# Nanobody edits against a Myxococcota 4a-hydroxytetrahydrobiopterin dehydratase

The target is 4a-hydroxytetrahydrobiopterin dehydratase from Myxococcota.

Target sequence: MAKKVDDDAIAAFLKGAEDWSREGDSIVRDFKAASDRDAVRAIGRIADLAIGANHHPELTWVYDSLHIVLSTHDVGGLTKKDLHLAGCIDDVLADTPSA

Starting nanobody: QVQLVESGGGLVQAGGSLRLSCAASGRTISTYDMGWFRQAPGKERDIVAAIDLIGDDTYYADSVKGRFTISRDNAKNTVYLQMNSLKPEDTAVYYCNAQREDPGFTEYVESWGQGTQVTVSS

Co-folded model of the target and the binder:
Amino acid sequence: MAKKVDDDAIAAFLKGAEDWSREGDSIVRDFKAASDRDAVRAIGRIADLAIGANHHPELTWVYDSLHIVLSTHDVGGLTKKDLHLAGCIDDVLADTPSA
Amino acid sequence: QVQLVESGGGLVQAGGSLRLSCAASGRTISTYDMGWFRQAPGKERDIVAAIDLIGDDTYYADSVKGRFTISRDNAKNTVYLQMNSLKPEDTAVYYCNAQREDPGFTEYVESWGQGTQVTVSS
Repeated sequence: MAKKVDDDAIAAFLKGAEDWSREGDSIVRDFKAASDRDAVRAIGRIADLAIGANHHPELTWVYDSLHIVLSTHDVGGLTKKDLHLAGCIDDVLADTPSA
Repeated sequence: QVQLVESGGGLVQAGGSLRLSCAASGRTISTYDMGWFRQAPGKERDIVAAIDLIGDDTYYADSVKGRFTISRDNAKNTVYLQMNSLKPEDTAVYYCNAQREDPGFTEYVESWGQGTQVTVSS
């Protein structure tokens, strides 16, 4: 059963996760790749993570830029699944050429 | 890949206290579950304590409950083990551990520190 993470725990998480910020019931990250080709490659890798986790971010892609949103709709907020997936996404983006 | 470096070990008399630190670099620990393990000569490496990525779920081995406290400070990228009322049986090399499932790649991401020696004398 997915458990909603409370606000204080999310704040503590974000103190160490500088690339993510909270927006309402979600955490969000923006990323600018070195090229549109690099952005597309990152999308593919993030999609593989999402499929494997059975937990899907919202992804917006414009040219070389990605906007990534994580939330758990079932609980109207964030779960540990969102936070773990954020870490996996960070690893993908760390290996992606950036502007 | 997160790199972990333990410190704070040493020689202490029974009944004393030590605080171990595990400094992480390369990646933030905010997305990792963290743990402390120990290994005495001739024995297997055993879990001592664990704390999840948000700090709301902790585990302690029965032999250390009430004496040891694990904590994390994501802002400093560091995990601690406060060890009170130390006993000679606590003598071991203590290792910091970071874990996270990577379900997209079906890999278990795990990192270990080099260890720090704790010696408790009578």

All structures and changes in binding described here are computed predictions, not measurements.

## Trial 1: T28I + L53G + G104D + F105L

In summary, these edits are a large predicted setback, and the starting design remains the parent. The variant cannot be placed reliably. Glycine removes the side chain that lay against target K80, L83 and H84, and the new aspartate may repel target D48.

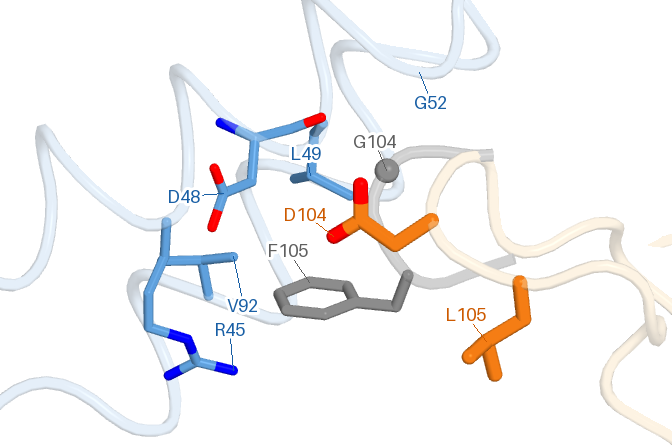
G104D and F105L near target D48, L49 and G52, with old side chains gray, new ones orange and target residues blue. In every panel, a dashed line is a polar contact in that particular model; only those that persist from model to model count as bonds in the text.

## Trial 2: D56M + D102S

With D56M + D102S introduced, predicted affinity falls. Methionine gives up the salt bridge to target K80 and only grazes target D6 and A9. Binder position 102 stays marginal, so the lost charge pair is the likelier cause, despite a new hydrogen bond from binder D33 to target H84.

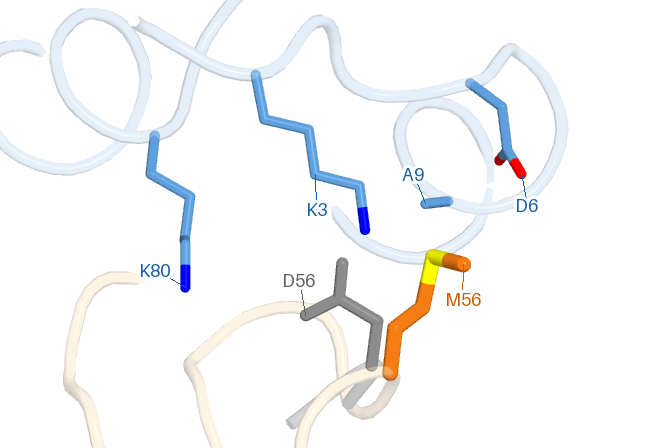
D56M beside target D6, A9 and K80.

## Trial 3: T31R + D33I

Compared with the parent, T31R + D33I is predicted to reduce affinity sharply. No dependable complex emerges. Binder T31 rests against target F13 and G87, where arginine may be too bulky, while isoleucine removes a polar group near target H84.

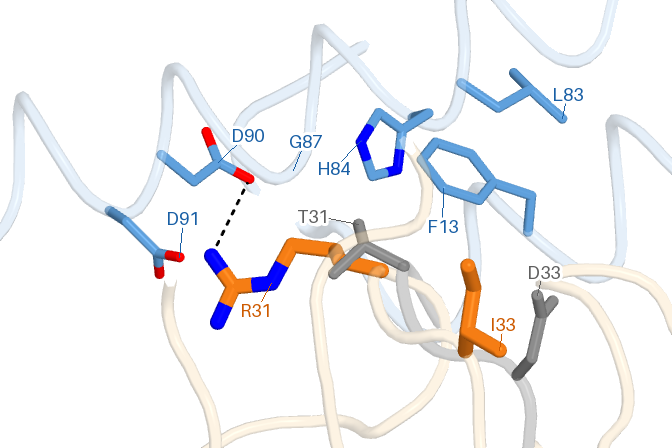
T31R and D33I near target F13, H84 and G87.

## Trial 4: D102F + G104M

The predicted binding outlook is positive, and this variant becomes the parent. Two marginal CDR3 positions gain hydrophobic contacts: F102 with target A53, H84, L85 and C88, and M104 with target L49, G52 and A53. Covering this largely nonpolar surface plausibly helps, though neither edit is tested alone. Binder R27 also gains a salt bridge to target D95, while binder T28 loses its hydrogen bond to target G16.

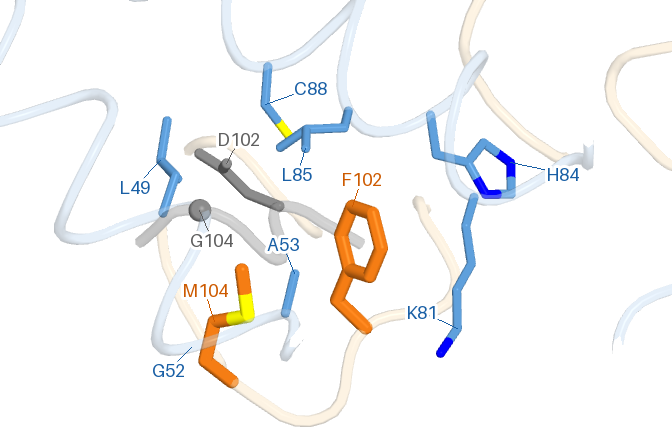
D102F and G104M near target L49, A53, H84 and C88, with the old binder overlaid on the new pose.

## Trial 5: D33Y + L53P + I54L + R100E

This set amounts to a large setback in modelled binding. Its bound position is uncertain. R100E puts a negative charge where arginine paired with target D91, and proline may distort CDR2 where it meets target F13 and L83.

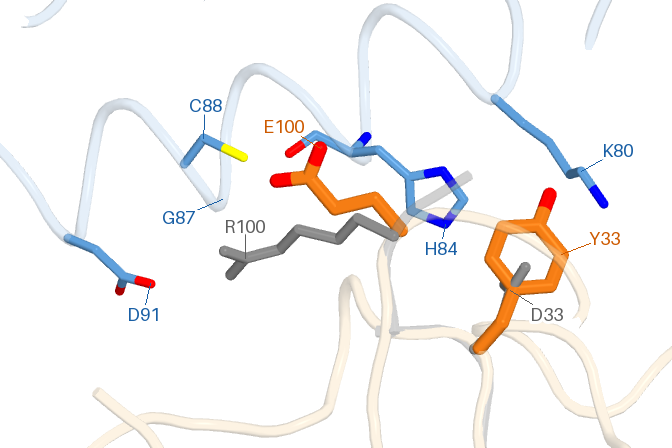
R100E and D33Y overlaid on the parent's pose, near target H84, C88 and D91.

## Trial 6: T28E + S30D

With T28E + S30D in place, predicted affinity drops steeply. Binder E28 finds no stable partner, and D30 still touches target G16 but loses serine's hydrogen bond to that backbone. The bridge from binder R27 to target D95 also disappears. Added negative charge may suit CDR1 poorly near this acidic stretch.

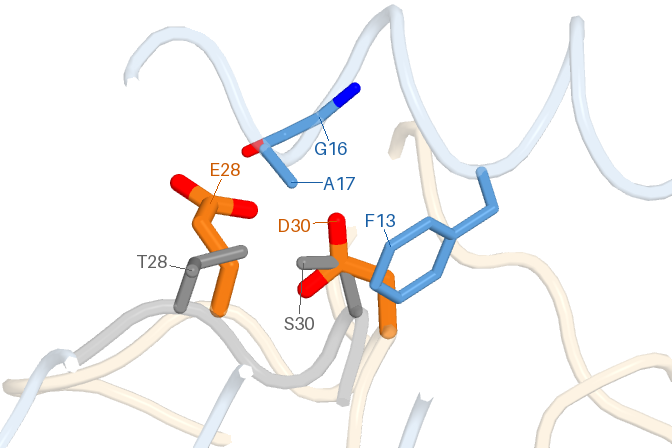
S30D and T28E near target F13, G16 and A17.

## Trial 7: L53M + Q99A + R100Q + F102Y

Relative to the parent, these edits are expected to weaken binding greatly. The complex is too uncertain to interpret. Glutamine cannot keep binder R100's salt bridge to target D91, and tyrosine brings a hydroxyl toward nonpolar target L85 and C88; either could contribute.

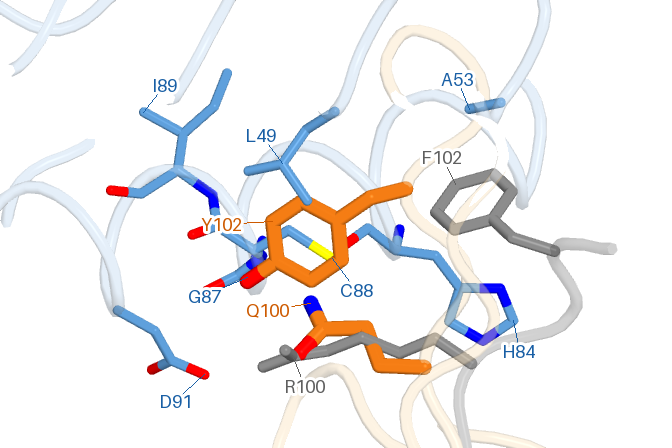
F102Y and R100Q overlaid on the parent's pose, near target H84, C88 and D91.

## Trial 8: R27W + T28H

The computed binding outlook for R27W + T28H is negative. Tryptophan forfeits the salt bridges to target D91 and D95 without finding a lasting contact. Binder H28 settles against target G16, apparently too little compensation, and binder F102 loses its packing with target H84, L85 and C88.

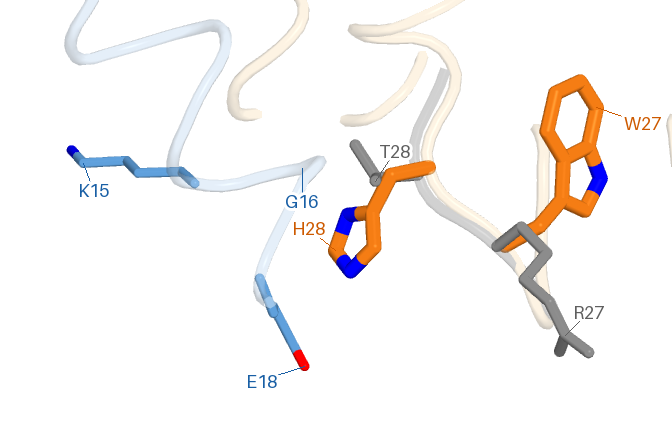
R27W and T28H near target K15, G16 and E18, with the old binder overlaid on the new pose.

## Trial 9: T28S + L53F + R100N + P103T

Overall, this combination is a large predicted setback. It yields no trustworthy placement. Binder T28 and P103 are peripheral in the parent, whereas short, neutral asparagine is unlikely to replace R100's bonds to target G87 and D91. The effect of L53F cannot be separated.

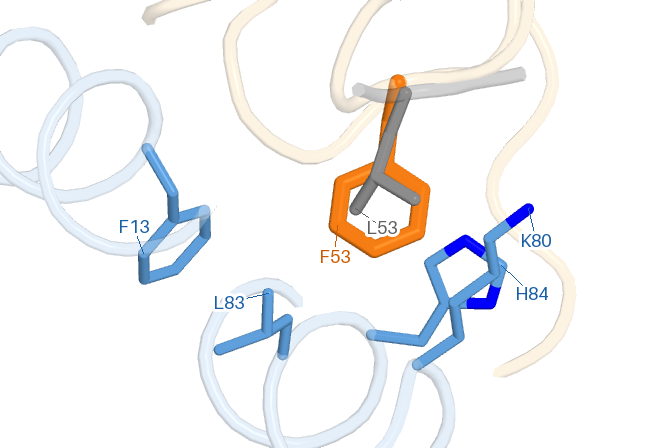
L53F among target F13, K80, L83 and H84.

## Trial 10: T31Q + R100L

With T31Q + R100L introduced, computed affinity falls sharply. The binding geometry is unresolved. Leucine offers neither arginine's salt bridge to target D91 nor its hydrogen bond to the target G87 backbone, and glutamine may crowd target F13.

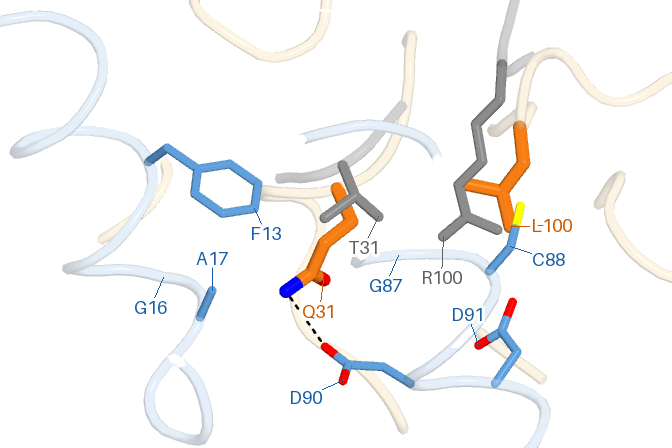
T31Q and R100L near target F13, G87 and D91.

## Trial 11: D52N + I54K

Compared with the parent, D52N + I54K is predicted to reduce affinity greatly. No reliable complex is obtained, but charge offers an explanation: asparagine neutralizes a partner of target K80, while lysine replaces a hydrophobic neighbor of K80 with a like charge.

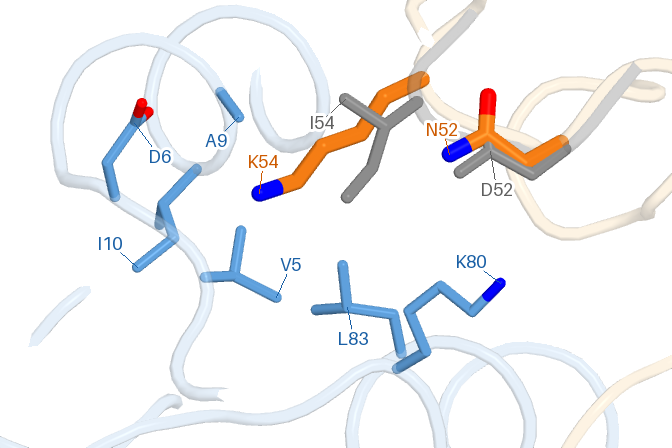
I54K and D52N overlaid on the parent's pose, near target V5, A9 and K80.

## Trial 12: D33I + L53W + I54L + F102Y

The modelled binding outlook is strongly negative. The new contacts cannot be assigned. Isoleucine cannot retain binder D33's hydrogen bond to target H84, and tryptophan may overfill the space by target F13 and L83.

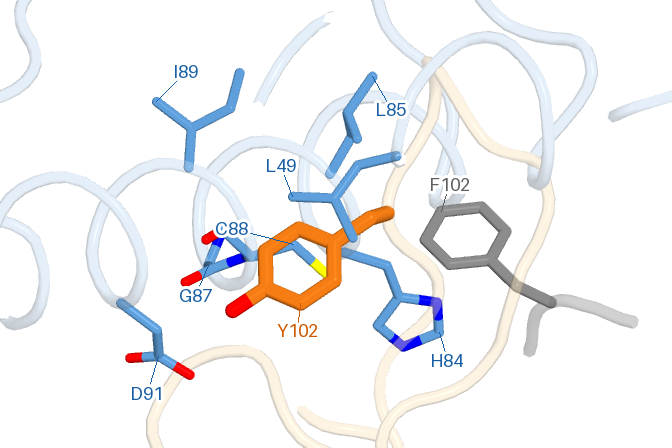
F102Y overlaid on the parent's pose, near target H84, L85 and C88.

## Trial 13: R27K + Y32F

In summary, R27K + Y32F is a predicted setback. Lysine keeps the salt bridge to target D91 but not to D95, and phenylalanine loses tyrosine's hydrogen bond to D91. Both conservative edits thin the polar network here, which probably accounts for the decline.

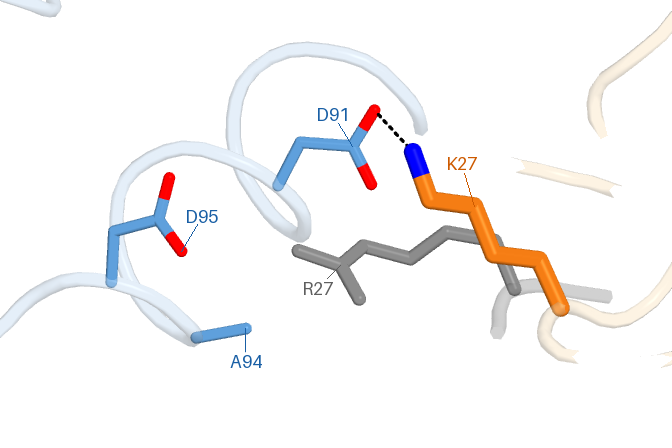
R27K beside target D91, A94 and D95.

## Trial 14: S30I + T31S

With S30I + T31S introduced, predicted affinity rises, and both edits carry forward. Isoleucine trades a hydrogen bond to the target G16 backbone for packing against target F13, G16 and A17. The smaller binder S31 only brushes target F13 and G87, suggesting that the gain comes from position 30, although no variant isolates it.

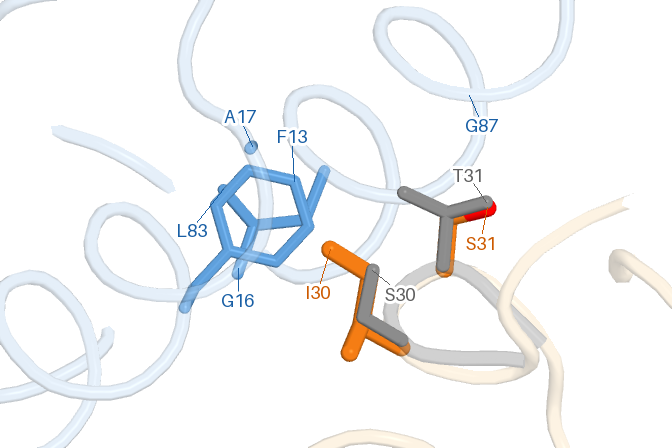
S30I and T31S near target F13, G16, A17 and G87.

## Trial 15: R27S + S31N + Y32R + F102Y

Against the parent, these edits are predicted to lower affinity severely. Binder N31 meets target G87, but binder S27, R32 and Y102 hold no persistent contacts. The position 27 salt bridges and position 102 packing vanish together, and binder R100 loses packing with target G87 and C88, so the damage appears widespread.

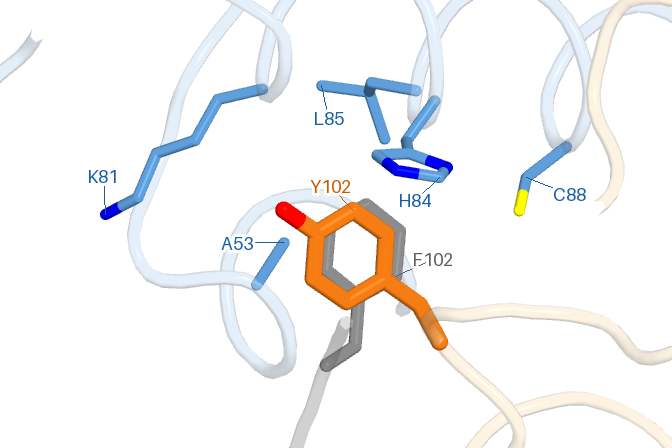
F102Y near target A53, H84, L85 and C88.

## Trial 16: Y32N + L53F + E101L + F102D

The predicted binding outlook is positive, and the edits are kept. Binder F53 adds target F13 to leucine's contacts with K80, L83 and H84, and binder S31 gains hydrogen bonds to the target L83 and H84 backbone. These gains may offset several losses. Binder L101 keeps its backbone hydrogen bond to target H84 but loses the salt bridge to K80, binder D102 merely grazes target L49, and binder N32 has no stable partner. The contacts do not fully explain why losing F102 is tolerated.

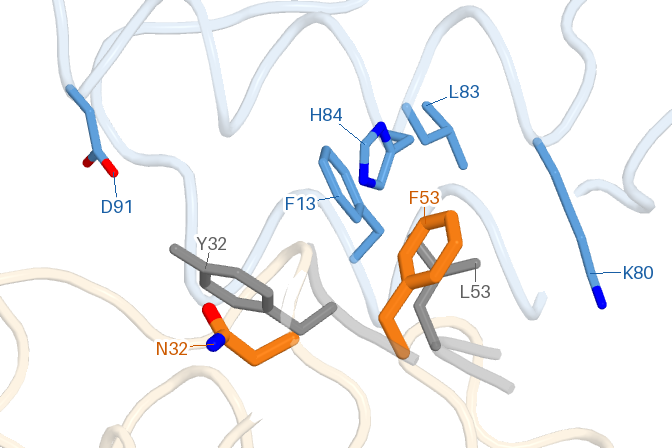
L53F and Y32N near target F13, L83, H84 and D91.

## Final design: S30I + T31S + Y32N + L53F + E101L + G104M

Best sequence overall: QVQLVESGGGLVQAGGSLRLSCAASGRTIISNDMGWFRQAPGKERDIVAAIDFIGDDTYYADSVKGRFTISRDNAKNTVYLQMNSLKPEDTAVYYCNAQRLDPMFTEYVESWGQGTQVTVSS

This design is predicted to bind far better than the start, with a confidently modelled interface. Binder position 102 is back to its original aspartate.

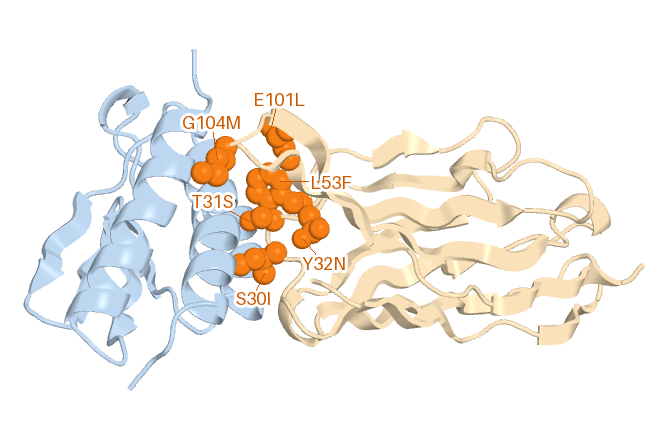
The final complex, with the target pale blue, the binder pale orange and side chains changed from the start as orange spheres.

The predictions favor hydrophobic packing flanked by complementary charges. Binder R27 pairs with target D91 and D95, binder R100 with target D91, and binder D52 and D56 with target K80. Between them, hydrophobic binder I30, F53 and I54 cover the surface around target F13 and L83, while a small polar serine at binder position 31 bonds to the helix backbone. In CDR3, nonpolar P103 lies against target L49, A53 and C88, with M104 against target D48; an aromatic residue at binder position 102 is not required.

The predictions disfavor removing the arginines or the CDR2 aspartates, adding acids at binder positions 28 and 30, enlarging position 31, or placing lysine at 54 or tyrosine at 102. Because every trial combines edits, each of these preferences is an inference.